The binder covers a surface of bacterial large ribosomal subunit protein uL18 that runs from an arginine-rich helix across several strands to neighbouring loops, mixing positive charges with aromatic side chains and exposed backbone.

Target sequence: MLKKESRNEQRLRRHKRVRTKVSGTPECPRLDVFRSNANIHAQVIDDVNGHTLVSASSVDMKLENGGNIEAAKKVGEEVAKRALEKGIKNVVFDRGGYIYTGRVKALAEAAREAGLEF

Starting minibinder, 85 residues: DEFMEKLIKRLLKNIRKLGVDVSEDMVEILVDQGVDSYERHGPYVDPYSYIVGFIQDYTYDEAGIDYDFAAKYFKRVVKEFLAEQ

However plausible, the structures and binding effects described here are computed predictions, not measurements. Each design is compared with the incumbent, the best so far, which is initially the starting sequence. All edits are to the binder.

## Design 1

Problem: What is the predicted binding consequence of S37V with D68H?

Solution: Reduced binding. In the incumbent, S37 on helix 2 grazes target F34 and Y98, and D68 on helix 4 hydrogen-bonds to target N65. Losing that bond may matter, but the variant cannot be placed reliably.

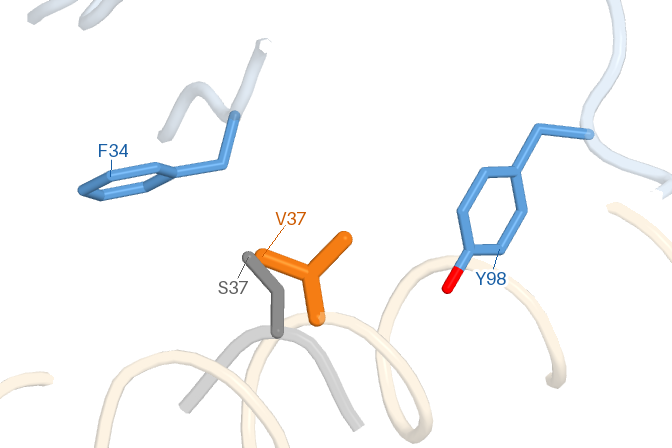
S37V is shown beside target F34 and Y98, with the old side chain gray, the new one orange and target residues blue. These views use one predicted model apiece and draw its polar contacts as dashes; the discussion ignores those that don't recur across predictions.

## Design 2

Problem: If D36I, G53Y and Q56K are made, is the expected binder stronger or weaker?

Solution: Much weaker. Isoleucine cannot reproduce binder D36's hydrogen bonds to target H15 and Y98. On helix 3, G53's backbone bonds to target R103, and Q56 to target N37's backbone. The new arrangement is uncertain, but tyrosine may crowd this close approach.

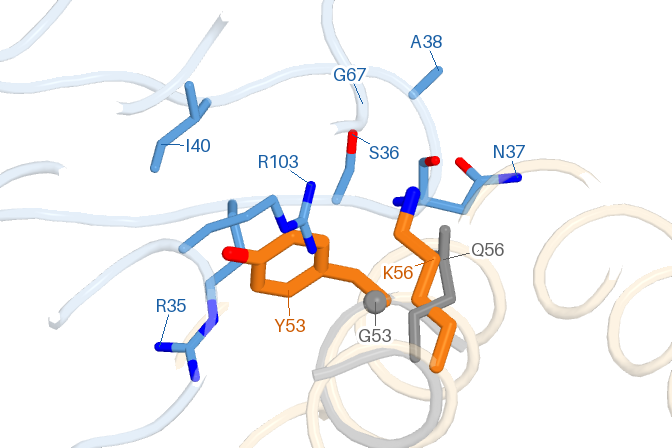
G53Y and Q56K are overlaid on the incumbent's pose near target R35, N37 and R103.

## Design 3

Problem: Which word fits predicted binding with S49D and D61A: stronger or weaker?

Solution: Neither; about equal, so the incumbent stays. On helix 3, D49 keeps the backbone bond with target N37 and adds packing and another hydrogen bond there. Binder A61 still touches target T101 but loses the bond to target G102's backbone. Gains and losses may cancel.

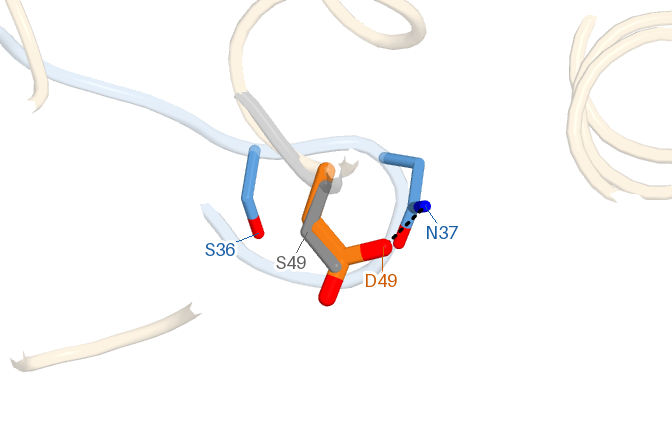
S49D is shown with target S36 and N37.

## Design 4

Problem: How would you summarise the modelled effect of D36T, G53H and Y67Q?

Solution: Greatly reduced binding, with no dependable pose. The edits remove D36's carboxylate, add bulk at G53, and discard the helix 4 ring lying against target G67, N68, I69 and R103. Any of these could be responsible.

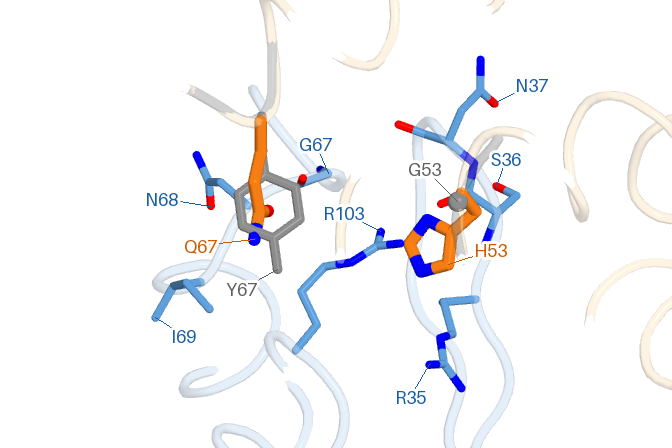
G53H and Y67Q are overlaid on the incumbent's pose near target N37, I69 and R103.

## Design 5

Problem: Would V45R, Y50R and D57L give a stronger or weaker predicted binder?

Solution: Weaker. On the incumbent's helix 3, D57 forms salt bridges with target R35 and R103, and Y50 rests on that same R35. The variant's placement is unclear, but removing an acid and adding two arginines probably suits this positive patch poorly.

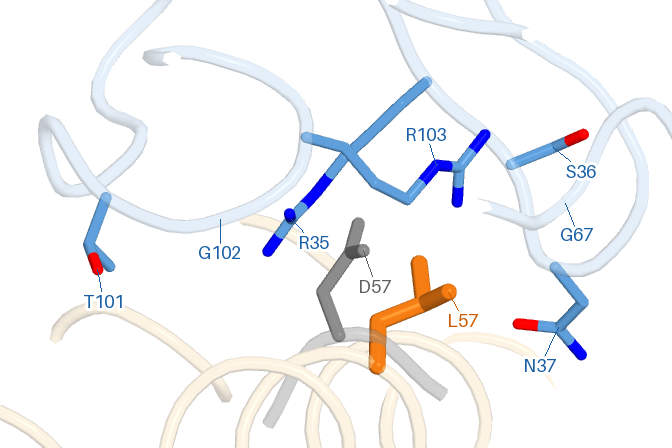
D57L is shown with target R35, G102 and R103.

## Design 6

Problem: Is stronger or weaker the word for computed binding with D36E, H41R and Y44D?

Solution: Weaker. Binder H41 on helix 2 and Y44 in the following loop both lie against target F34. Replacing these rings with charged groups may undo that packing, while the longer E36 may misalign the bond to target Y98. The new contacts remain unresolved.

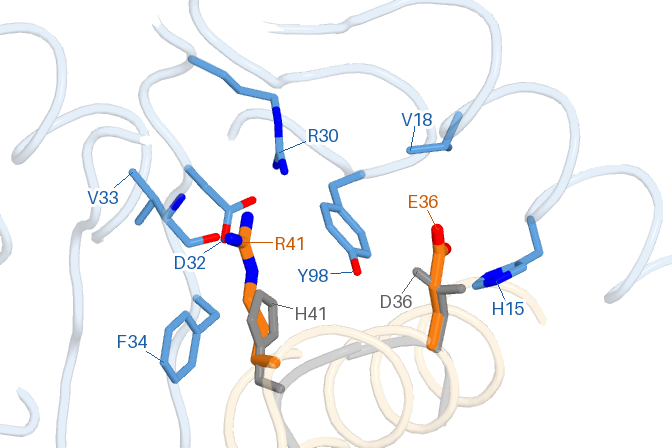
H41R and D36E are overlaid on the incumbent's pose near target H15, D32, F34 and Y98.

## Design 7

Problem: What are Y44L, V45T and D57Q predicted to do to binding?

Solution: Reduce it. No trustworthy pose emerges. Glutamine can hydrogen-bond but lacks the charge for binder D57's salt bridges, and leucine may cover target F34 and H41 less well than the loop's tyrosine does.

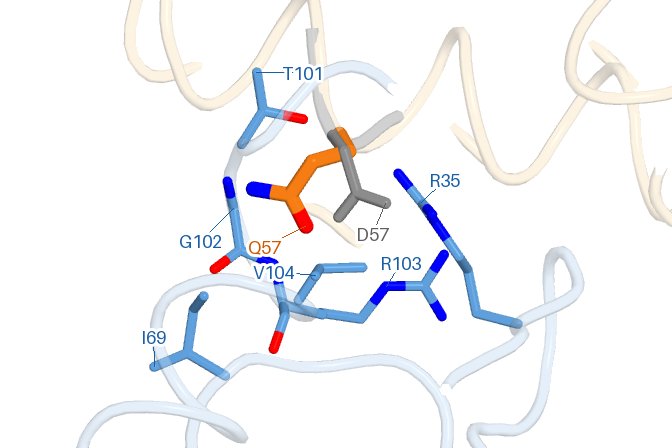
D57Q is overlaid on the incumbent's pose near target R35 and R103.

## Design 8

Problem: With Q33N, F54G and Q56P, would you expect a stronger or weaker binder?

Solution: Weaker, with uncertain geometry. Binder Q33 reaches the backbone of target G97 and I99, which the shorter asparagine may miss. Glycine removes binder F54's ring from target R35 and Y98, and both glycine and proline could destabilise helix 3.

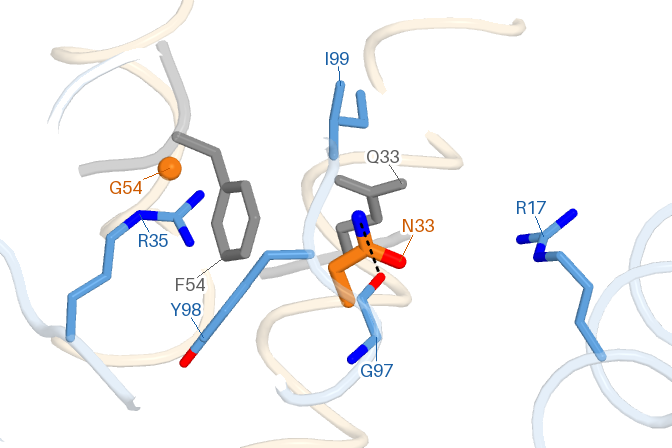
Q33N and F54G are shown with target R35, G97, Y98 and I99.

## Design 9

Problem: Which describes modelled binding with H41Y, D57E and Y67W: stronger or weaker?

Solution: Weaker. Each edit enlarges an interface side chain. Binder D57 and Y67 both hydrogen-bond to target R103's backbone, so exact reach may matter even when charge or aromatic character survives. Without a reliable structure, no single edit can be blamed.

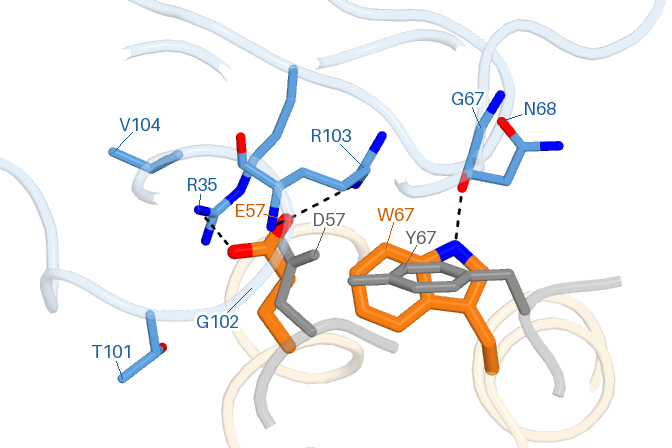
D57E and Y67W are shown with target R35, N68 and R103.

## Design 10

Problem: What binding consequence is computed for D1K, Y50R and D61S?

Solution: Reduced binding, and the pose is unsettled. Binder K1 and R50 may bring positive charge near target R7 and R35, respectively. Serine could lose the bond to target G102, though design 3 tolerates that loss, making repulsion the likelier explanation.

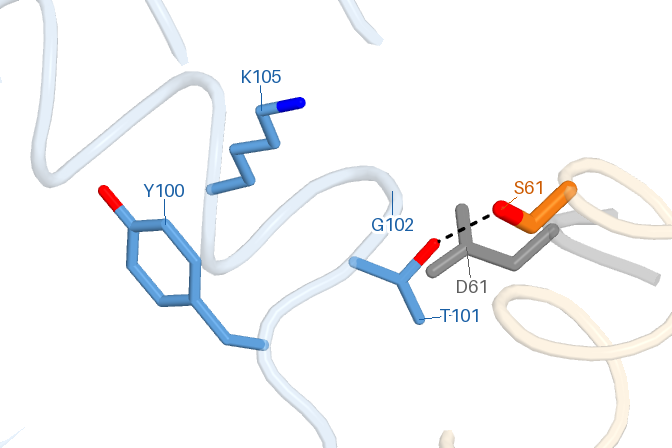
D61S is shown with target T101, G102 and K105.

## Design 11

Problem: If E5D, H41Y and A71R are made, is the predicted binder stronger or weaker?

Solution: Much stronger, and this becomes the incumbent. On helix 1, D5 keeps the salt bridge to target R7 and adds packing. Binder Y41 retains the hydrogen bond to target D32 and contact with target F34, and now packs against both. On helix 4, R71 lies along target N37 and A38, where alanine scarcely reaches. Broader packing plausibly helps, but the edits share the credit.

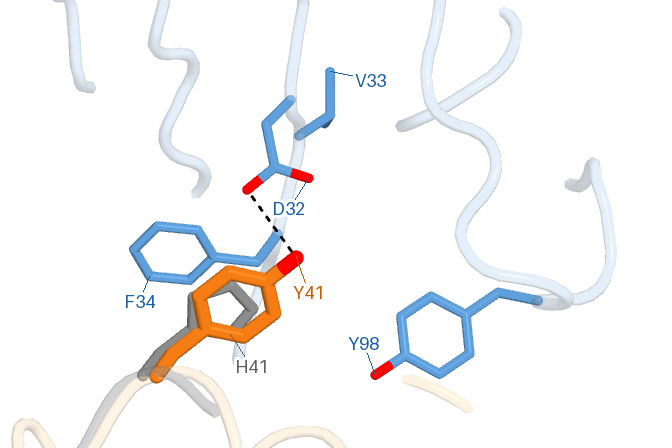
H41Y is shown with target D32, F34 and Y98.

## Design 12

Problem: Which word suits expected binding with G53Q, D57W and Y67T: stronger or weaker?

Solution: Weaker, by a wide margin. All three original residues hydrogen-bond to target R103. Added bulk on helix 3, a missing charge and a lost ring on helix 4 probably dismantle that network, although the model cannot settle on a placement.

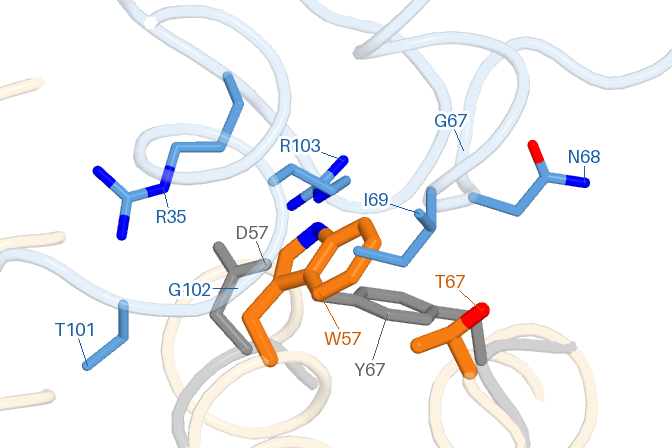
D57W and Y67T are overlaid on the incumbent's pose near target R35, I69 and R103.

## Design 13

Problem: How would you sum up the predicted effect of D32E with V45Y?

Solution: Enhanced binding, and both edits carry forward. On helix 2, E32 preserves packing against target R11 and the salt bridge with target R14. In the loop, V45 only brushes target S36, whereas Y45 packs against target S36 and H41 and hydrogen-bonds to the latter. The contacts point to tyrosine, though it is not tested alone.

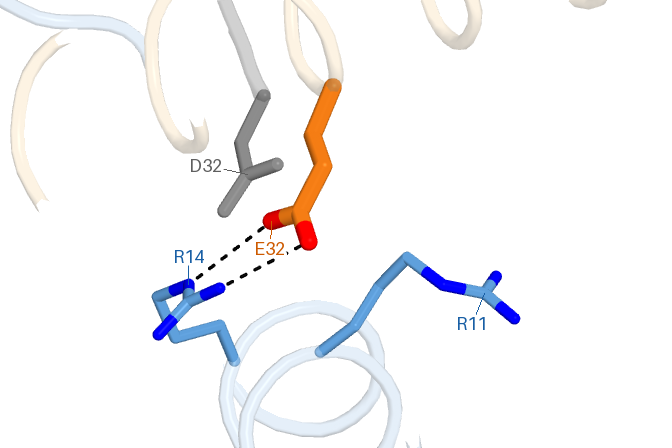
D32E is shown with target R11 and R14.

## Design 14

Problem: Would E32W, Y44G and D57N make the modelled binder stronger or weaker?

Solution: Much weaker, with no clear bound arrangement. The binder gives up the acids that pair with target R14, R35 and R103, plus a ring covering target F34 and H41. Asparagine matches aspartate's size but probably cannot compensate for its charge.

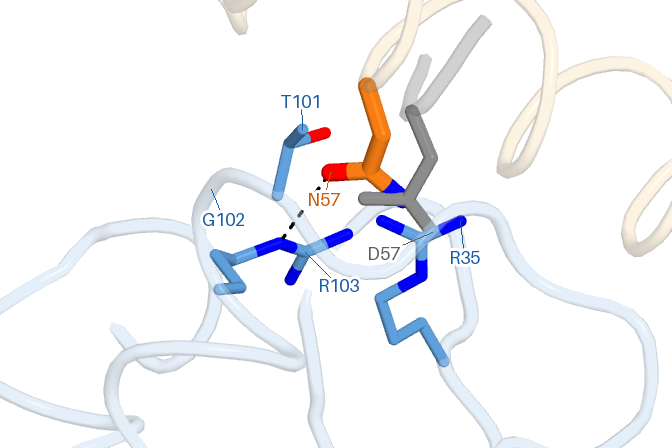
D57N is shown with target R35, T101, G102 and R103.

## Design 15

Problem: Is predicted binding with D25E, D36L and D57G best called stronger or weaker?

Solution: Far weaker. Binder D25 hardly meets target Q10, so suspicion falls on losing D36's hydrogen bond to target Y98 and D57's two salt bridges. The variant's structure is too uncertain to confirm this.

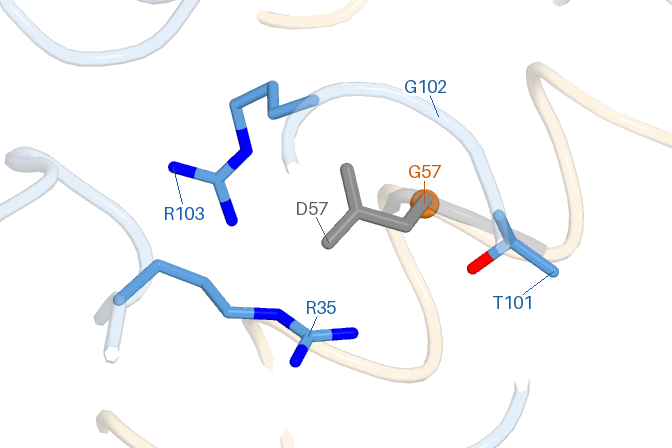
D57G is overlaid on the incumbent's pose near target R35 and R103.

## Design 16

Problem: What is the expected binding consequence of L12A, I29E and Y41H?

Solution: Essentially unaltered binding, so the incumbent stays. Binder position 12 makes no lasting target contact either way. On helix 2, I29E trades packing against target R14 and I99 for salt bridges with target R14 and R17. Binder H41 still bonds to target D32 and touches target F34, suggesting that either ring can serve.

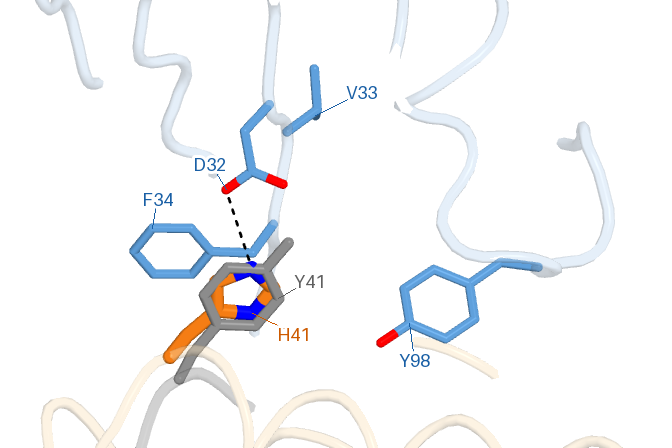
Y41H is shown with target D32, F34 and Y98.

## Design 17

Problem: If E28L, V52I and K75Y are made, is the computed binder stronger or weaker?

Solution: Stronger, and all three are kept. On helix 2, E28L exchanges a salt bridge with target R7 for packing against target R11 and L12. Binder E24 and D25 gain salt bridges to target R11, while binder E32 loses its bridge to target R14. Binder I52 keeps the contact with target N37, and Y75 finds no consistent partner. A better fit along the target's helix may explain the gain.

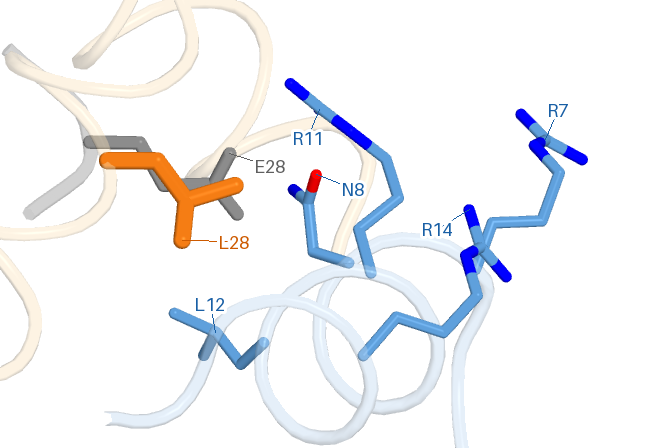
E28L is shown with target R7, R11 and L12.

## What the target wants

Design 17 is the overall best, predicted to bind far better than the start. It carries E5D, E28L, D32E, H41Y, V45Y, V52I, A71R and K75Y.

Final sequence: DEFMDKLIKRLLKNIRKLGVDVSEDMVLILVEQGVDSYERYGPYYDPYSYIIGFIQDYTYDEAGIDYDFARKYFYRVVKEFLAEQ

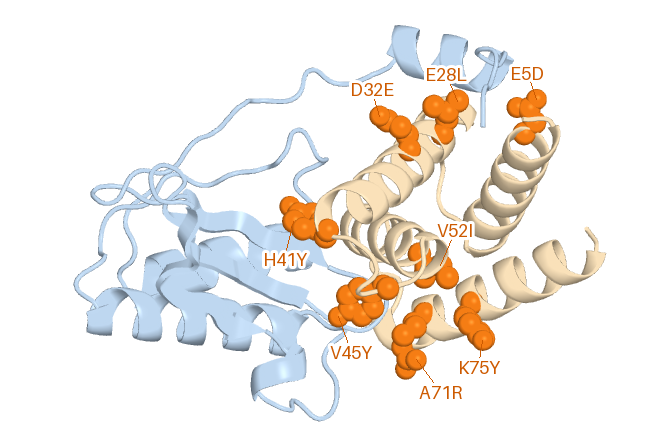
The final complex shows the target in pale blue and the binder in pale orange, with side chains that differ from the start as orange spheres.

The predictions favor keeping binder D57 paired with target R35 and R103, supported by tiny G53 and aromatic Y50, F54 and Y67. They also favor hydrogen-bonding Q33 and D36 beside the loop containing target Y98, and Q56 beside target N37. Every design replacing binder D36, G53 or D57 fares worse, though always with other edits present.

Over the target's strands, the favored binder side chains are rings: tyrosine or histidine at 41, and tyrosine at 44 and 45. Along the target's arginine-rich helix, the best design combines acids with a nonpolar L28.

The predictions discourage bulk at binder position 53, neutralising or lengthening D57, stripping interface rings, putting proline in helix 3, and placing arginine at 50 beside target R35. Positive charge appears acceptable elsewhere, as with binder R71 against the uncharged target N37 and A38.